# Antibody Fv designs against a DUF2442 protein

The target is a DUF2442 domain-containing protein from Parabacteroides goldsteinii.

Target sequence: MILLVTSAEYLGKYSLLCTFNNGEKRKVDLTPLLEYPAYKELADEKEFIRYGVDGTVFWANGADIAPEYLLEHGVEC

Starting Fv, numbered sequentially along each chain: VH: QVQLQESGPGLVKPSETLSLTCTVSGGSISFSRVQLTWIRQSPGKGLEWIGHIYNKRYIKYNPSLKSRLTISIDTSKTQFSLKLSSVTAADTAIYYCVRGEVYINPVIWGQGTMVTVSS VL: DIQMTQSPSSLSASVGDRVTITCQASQDIHDFLNWYQQKPGKAPKLLIYDATSLQTGVPSRFSGSGSGTDFTFTISSLQPEDIATYFCQHQRIDGTAFGGGTKVEIK

Modelled complex:
Amino acid sequence: MILLVTSAEYLGKYSLLCTFNNGEKRKVDLTPLLEYPAYKELADEKEFIRYGVDGTVFWANGADIAPEYLLEHGVEC
Amino acid sequence: QVQLQESGPGLVKPSETLSLTCTVSGGSISFSRVQLTWIRQSPGKGLEWIGHIYNKRYIKYNPSLKSRLTISIDTSKTQFSLKLSSVTAADTAIYYCVRGEVYINPVIWGQGTMVTVSS
Amino acid sequence: DIQMTQSPSSLSASVGDRVTITCQASQDIHDFLNWYQQKPGKAPKLLIYDATSLQTGVPSRFSGSGSGTDFTFTISSLQPEDIATYFCQHQRIDGTAFGGGTKVEIK
């Protein structure tokens, strides 16, 4: 089964509650990604919260995050 | 100035496929932040989002229509299209196409085209 | 998906009256809410974006306020040309939701 994100809720402080197609959920702090060039403009919280979900989390600037990253680096909840 | 025009048959028989094209003139639809949207408005009901293409590649559909819906883009013709299969009378509406740029206004609407589903 | 609840569904007021329309989102949408005006036979026209920002060319009698889940649209002094249906809208790159609309009439 290809791992997919089915929904994501903003929890504040650059954290998302992600739900996956395998039924799992993860609370993921994405702050560590903001230092990289692809994600740097998302340090503006207003831009960060304008994410979408289409198989994974993505943004208007073309950035996205592998579902496997979100599952691995998230905290079970 | 950017302008949008919907085109397609105004009458569609039940169980057939509704097909509409939106032609965009006076601007490009290939910019990375362009969002191209289909919206409809039925009599006695409000506006309903059908779906959109963002950044020429990200397609989202209204979940209630997703199983019957295809949205596509032809950047060479500056057009995007809607196909809705297995139509019923509930699909009778005015259909609008809309072009916007994420984080930037203005948002530009077509004039709308009436589609009637009738035997 | 996010639901938008708009009220009232209709209202009548006199020229010069203050008119207020409200919208509630089913979850926090920050300030990502737009207000549209639609006259009969016409496509909707954007009046207010991001809850409070006035679109270019829109008269200053139109205003918006609110954030989070509760939003208000105000016409400070109703004019005859303001007869229309008004809609709130929340737009994201993964979907869009509209309020049910408010029909505004002159007494």

All structures and binding outcomes described here are computed predictions, not measurements.

## VH R33K and VL R92A

With VH R33K and VL R92A, predicted affinity is essentially unchanged, so the starting Fv remains the parent sequence. In CDR-H1, R33 only grazes target E41, whereas lysine forms a salt bridge with it. In CDR-L3, alanine gives up the hydrogen bond from R92 to the backbone of target Y51. The two effects may cancel, or both may be small.

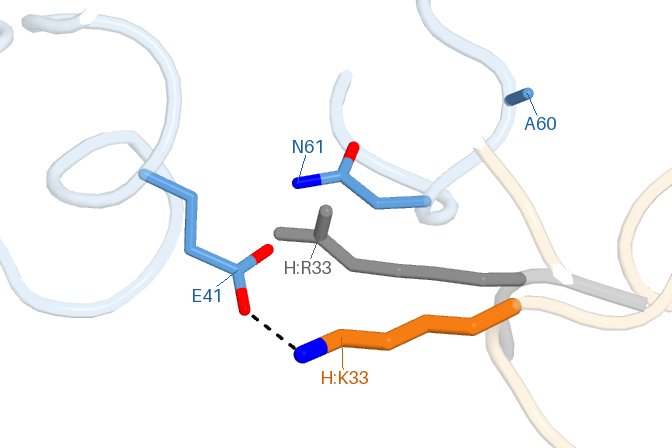
VH R33K near target E41, A60 and N61, with the old binder laid onto the new pose, the old side chain gray, the new one orange and target residues blue. Here and below, any dashes link polar atoms that lie close in one sampled model; the text goes by what most predictions agree on, which may be fewer bonds.

## VH Y103Q and VL F32Y

The modelled interaction gets weaker with VH Y103Q and VL F32Y, and neither is kept. In the parent sequence, Y103 in CDR-H3 rests against target E47, R50 and A60, while F32 in CDR-L1 lies against target K46, I49 and R50. This design cannot be placed reliably, so its contacts are unknown. Removing one ring beside target R50 and making the other more polar may spoil the packing there.

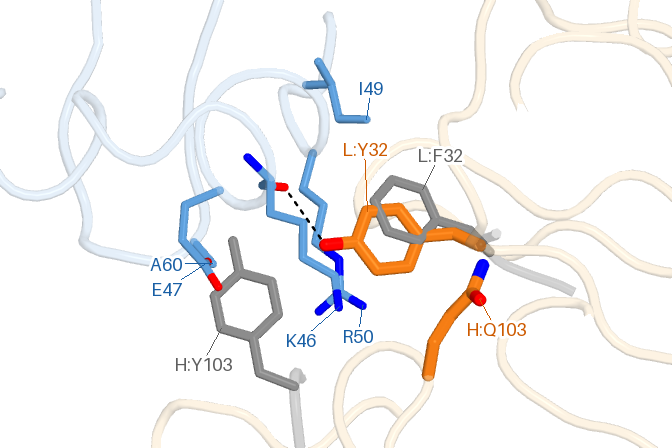
VL F32Y and VH Y103Q with target K46, E47, I49, R50 and A60.

## VL F32Y and VL D50I

Pairing VL F32Y with VL D50I brings a large predicted loss, and the pair is dropped. Again the binding pose is uncertain. D50 in CDR-L2 forms a salt bridge with target R50 that isoleucine cannot make, which is a plausible cause. F32Y is shared with the previous design, but neither design reveals its individual effect.

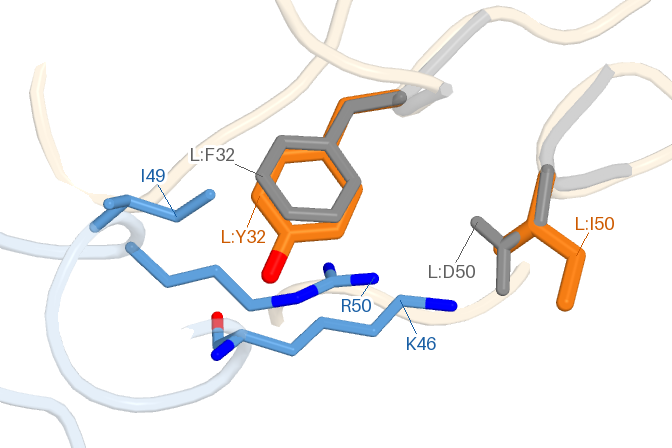
VL F32Y and D50I, with the variant laid onto the earlier design's pose, beside target K46, I49 and R50.

## VH Y58R and VL T96S

Predicted affinity increases with VH Y58R and VL T96S, and this design becomes the parent sequence. Y58 in CDR-H2 packs against target F58. Arginine preserves that contact and adds salt bridges to target D54 and D64, suiting a patch where an aromatic ring lies near acidic groups. Neither threonine nor serine at VL 96 makes a lasting target contact. Arginine is therefore the likelier contributor, although it is not tested alone.

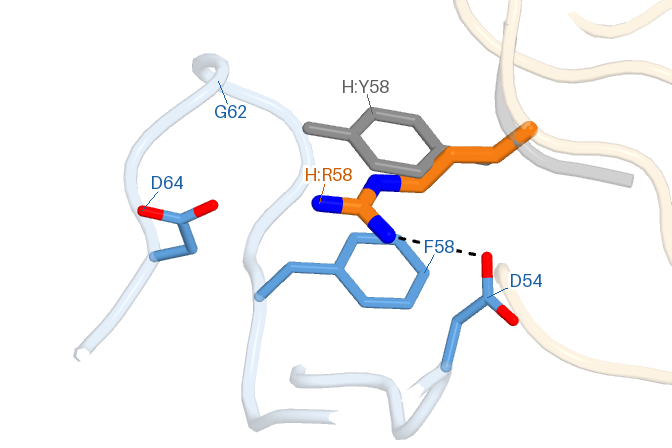
VH Y58R with target D54, F58, G62 and D64.

## VH K56G and VH Y103F

VH K56G with VH Y103F gives a predicted gain, and both join the parent sequence. Position 56 in CDR-H2 has no persistent target contact before or after. Y103 lies against target E47 and R50, while phenylalanine retains only R50 in this model, and VL H30 loses its packing with target I49. These contacts do not explain the gain. Glycine might ease a turn in the loop, or the ring might fit better without its hydroxyl.

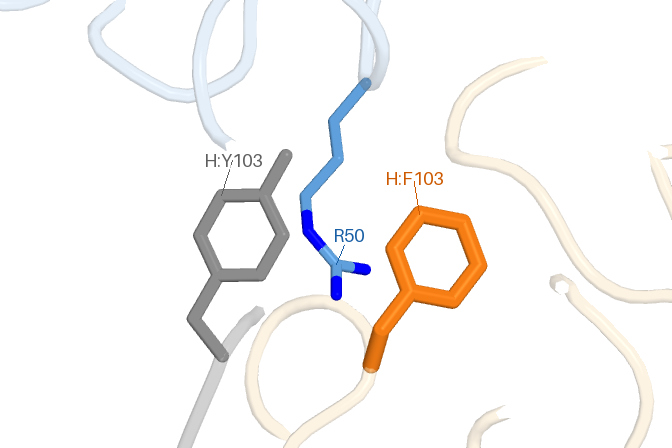
VH Y103F beside target R50, with the old binder laid onto the new pose.

## VH N55Y and VH R58Y

The modelled interaction gets much weaker with VH N55Y and VH R58Y, so the parent sequence stands. N55 in CDR-H2 only brushes target G62. Tyrosine there spreads over target A60, N61 and G62 and hydrogen-bonds to the N61 backbone. At VH 58, tyrosine still meets target F58 but forfeits the salt bridges to D54 and D64. Losing those charge pairs may outweigh the added contact, though the bulkier residue at VH 55 could itself be unfavorable.

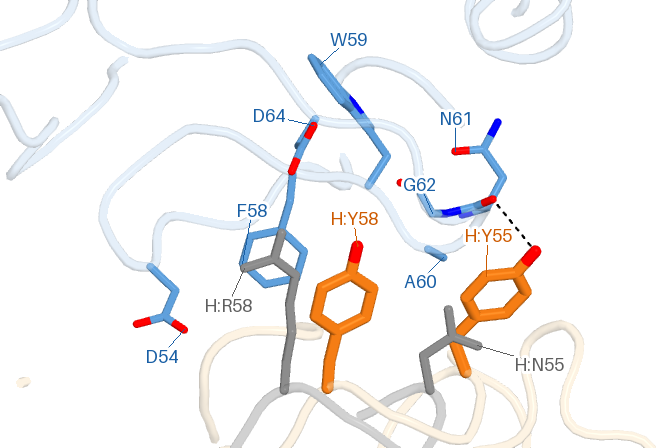
VH R58Y and N55Y with target D54, F58, W59, A60, N61, G62 and D64.

## VH R33G

On its own, VH R33G sharply decreases predicted affinity and is discarded. In the current parent sequence, R33 forms salt bridges with target E41 and E47 and lies against A60. Glycine leaves only a faint contact with A60. Together with the earlier tolerance of lysine alongside VL R92A, this suggests that the site needs a long, positively charged side chain.

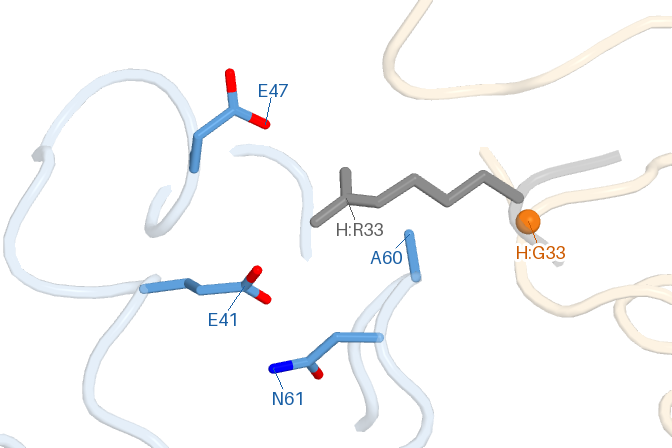
VH R33G with target E41, E47, A60 and N61.

## VH S32N

A predicted loss follows VH S32N, so serine stays. Neither residue at this CDR-H1 position engages the target consistently, leaving the result unexplained by contacts. One possibility is that asparagine alters the loop that presents VH R33.

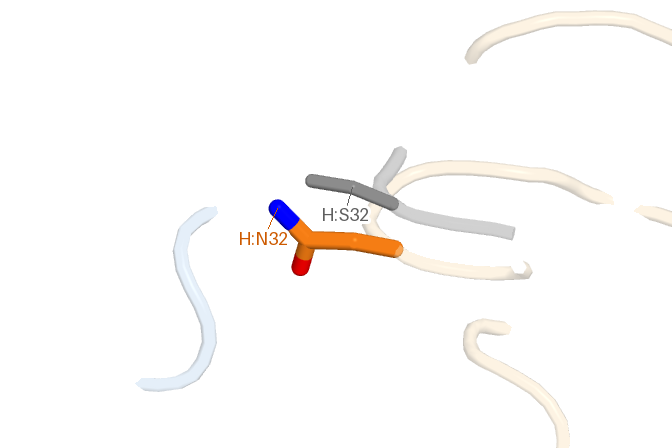
VH S32N, with no target residue close enough to be drawn.

## VH R58Y and VH V102I

VH R58Y combined with VH V102I makes the modelled interaction far weaker, and neither is retained. In CDR-H3, V102 skims target R50, while isoleucine packs against A60. Tyrosine at VH 58 again keeps target F58 but loses D54 and D64. VH K60 also loses its salt bridge to target D54, and VH R33 its packing with A60. Both designs that restore Y58 fare badly, which points to the value of arginine without isolating it.

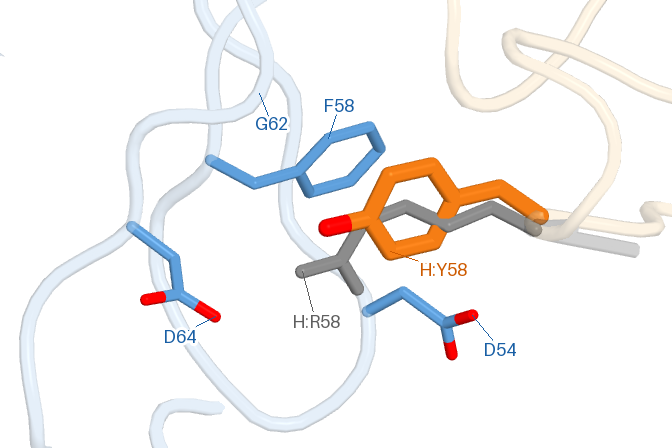
VH R58Y with target D54, F58, G62 and D64.

## VH N55S

Predicted affinity decreases steeply with VH N55S, which is not carried forward. Asparagine's marginal contact with target G62 gives way to an equally marginal one with A60, too little to account for the result. N55 may help shape CDR-H2. If so, the earlier N55Y could also have contributed to its design's predicted loss.

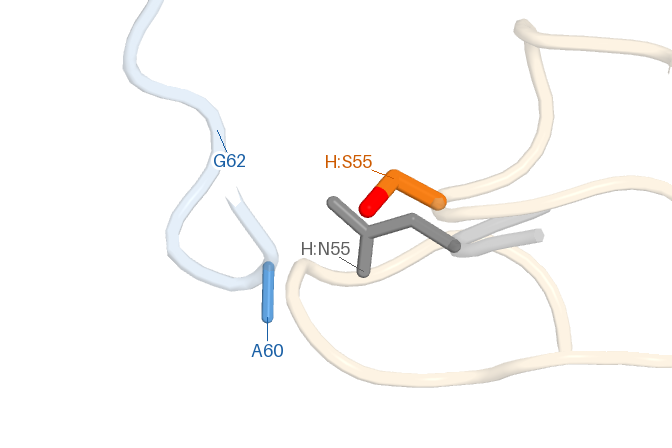
VH N55S near target A60 and G62.

## VL F32L and VL I93F

A large predicted loss accompanies VL F32L and VL I93F, leaving the parent sequence unchanged. Leucine at VL 32 still meets target I49 and R50. I93 in CDR-L3 nestles against target Y51, G52, F58 and W59, whereas phenylalanine trades Y51 and W59 for R50 and A60. VL D31 gains a salt bridge to target K46, but VH R33 loses its bridge to E47. The larger ring may fit poorly and shift the Fv, although leucine's smaller surface could also matter.

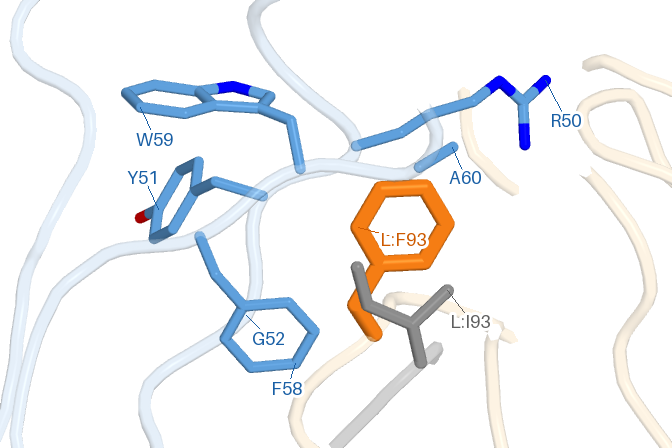
VL I93F with target R50, Y51, G52, F58, W59 and A60.

## VL G95S

With VL G95S, the modelled interaction gets stronger, and serine enters the parent sequence. Neither residue at this CDR-L3 position holds a target contact, and the only change elsewhere is that VH K60 stops packing against target D54. Contacts thus offer no explanation. Serine is less flexible than glycine and may steady the loop carrying VL I93 and D94.

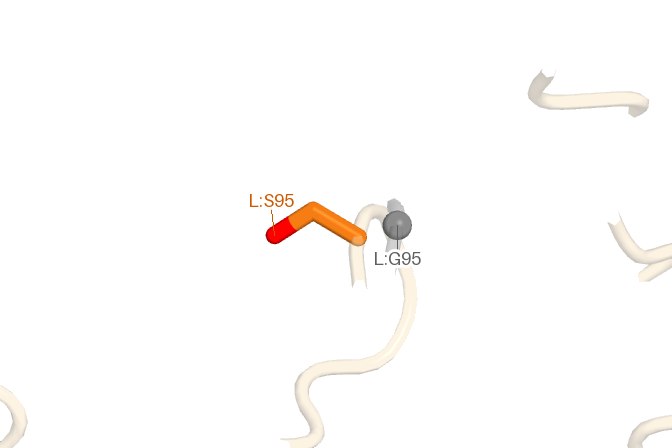
VL G95S, with no target residue near enough to be shown.

## VH F103V and VL F32W

VH F103V and VL F32W together greatly decrease predicted affinity and are set aside. In the current parent sequence, F103 covers target E47, R50 and A60, while the shorter valine makes no sustained contact. Tryptophan at VL 32 keeps target I49 and R50, but VL R92 loses its hydrogen bond to the I49 backbone. The missing ring at VH 103 is the more evident cause, though crowding by tryptophan remains possible.

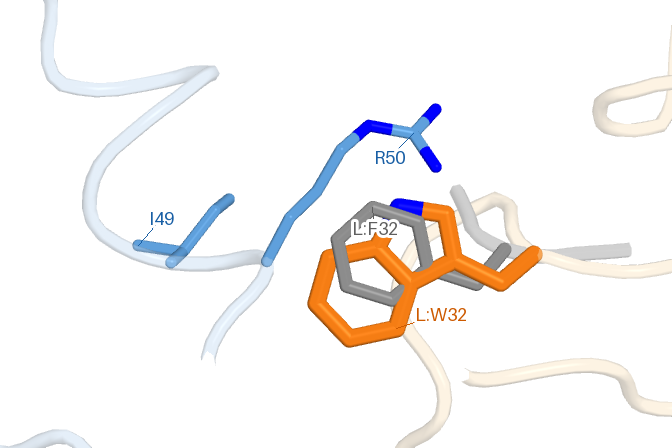
VL F32W with target I49 and R50.

## VL F32N and VL D94Y

The design with VL F32N and VL D94Y shows a large predicted loss and is not adopted. Asparagine hydrogen-bonds to target R50 but gives up the ring's packing on I49 and R50. In CDR-L3, tyrosine keeps D94's contact with target G52 but loses its hydrogen bond to the V53 backbone. VH contacts rearrange too: R33 parts from target E47, and N55 replaces Y54 in bonding to the A60 backbone. Either substitution could be unsettling the pose.

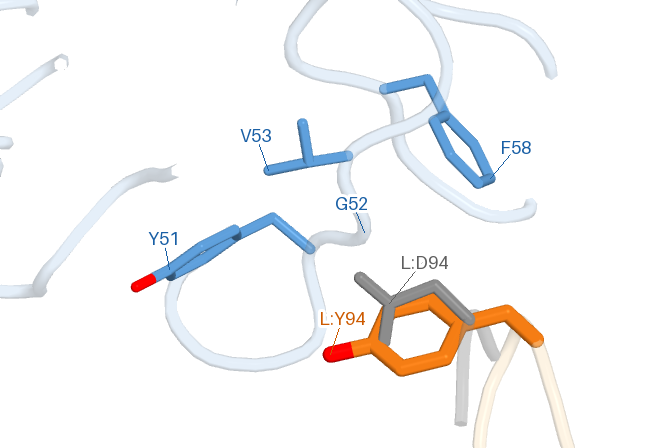
VL D94Y with target Y51, G52, V53 and F58.

## VL D50Y and VL D94L

For VL D50Y with VL D94L, the modelled interaction is much weaker, and both are rejected. Tyrosine packs against target K46 and R50 and hydrogen-bonds to E47 and R50, but the salt bridge to R50 is gone. Leucine touches target G52 and F58 yet cannot accept a hydrogen bond from the V53 backbone. VH F103 also leaves target R50 and A60, and VH R33 loses E47. The new contacts apparently cannot replace what the aspartates provide.

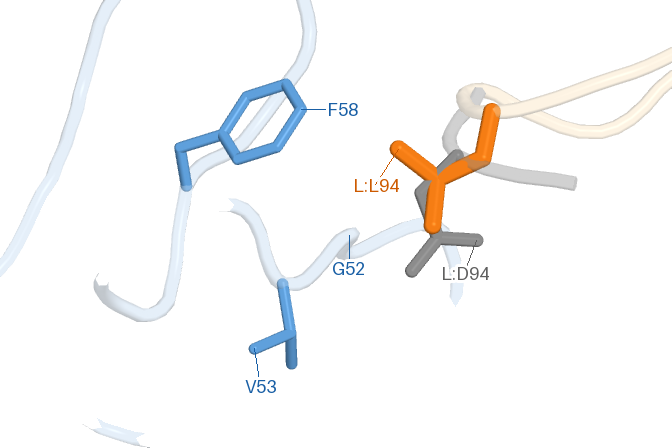
VL D94L with target G52, V53 and F58.

## VL H30S and VL I93L

Predicted affinity decreases with VL H30S and VL I93L, so neither is taken up. H30 in CDR-L1 lightly touches target Y10 and I49, and serine only grazes I49. Leucine at VL 93 keeps target Y51, F58 and W59 but exchanges G52 for A60, while VH F103 loses A60. The site may prefer isoleucine's branching, although H30S could share the cost.

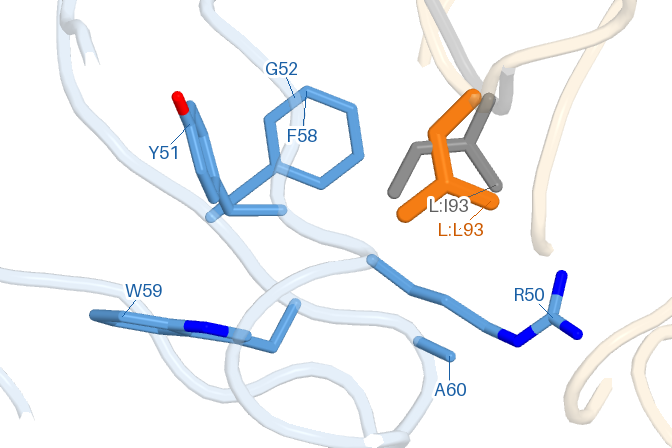
VL I93L with target R50, Y51, G52, F58, W59 and A60.

## The resulting Fv and what the target favors

The best design carries VH K56G, Y58R and Y103F with VL G95S and T96S. Its predicted affinity is far higher than the starting Fv's, and its interface is modelled with confidence.

Final sequence: VH: QVQLQESGPGLVKPSETLSLTCTVSGGSISFSRVQLTWIRQSPGKGLEWIGHIYNGRRIKYNPSLKSRLTISIDTSKTQFSLKLSSVTAADTAIYYCVRGEVFINPVIWGQGTMVTVSS VL: DIQMTQSPSSLSASVGDRVTITCQASQDIHDFLNWYQQKPGKAPKLLIYDATSLQTGVPSRFSGSGSGTDFTFTISSLQPEDIATYFCQHQRIDSSAFGGGTKVEIK

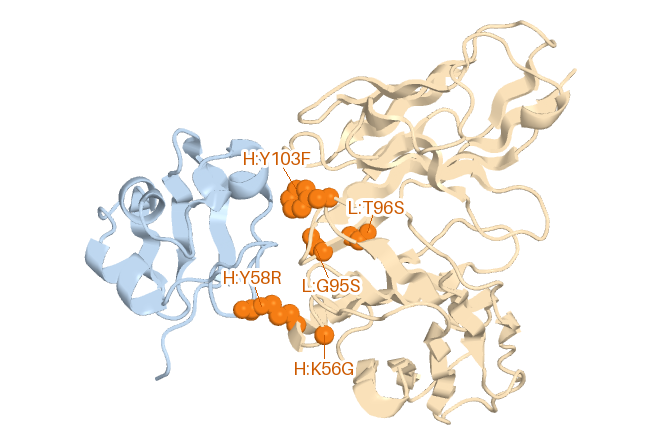
The whole final complex, with the target pale blue, the binder pale orange and side chains that differ from the start as orange spheres.

The predictions favor long basic side chains facing the target's acidic patches: VH R33 at E41 and E47, VH R58 at D54 and D64, and VH K60 at D54. Around target R50, they favor the negative charge of VL D50 and the rings of VH F103 and VL F32, with the latter also covering target I49.

Target Y51, G52, F58 and W59 appear to suit a compact, branched hydrophobic residue, VL I93. Nearby backbone groups take hydrogen bonds: target V53 with VL D94 and VH K60, target I49 and Y51 with VL R92, and target A60 with VH Y54. Of these binder residues, only R92 is replaced without a net predicted loss, and only alongside VH R33K.

The models argue against trading charge pairs for extra packing, removing the ring at VH 103, or reshaping VL 32 and 93, though most of that evidence comes from paired substitutions. They also favor VH S32, VH N55 and VL S95, each supported by a single substitution despite little or no target contact, possibly because these residues shape the binding loops.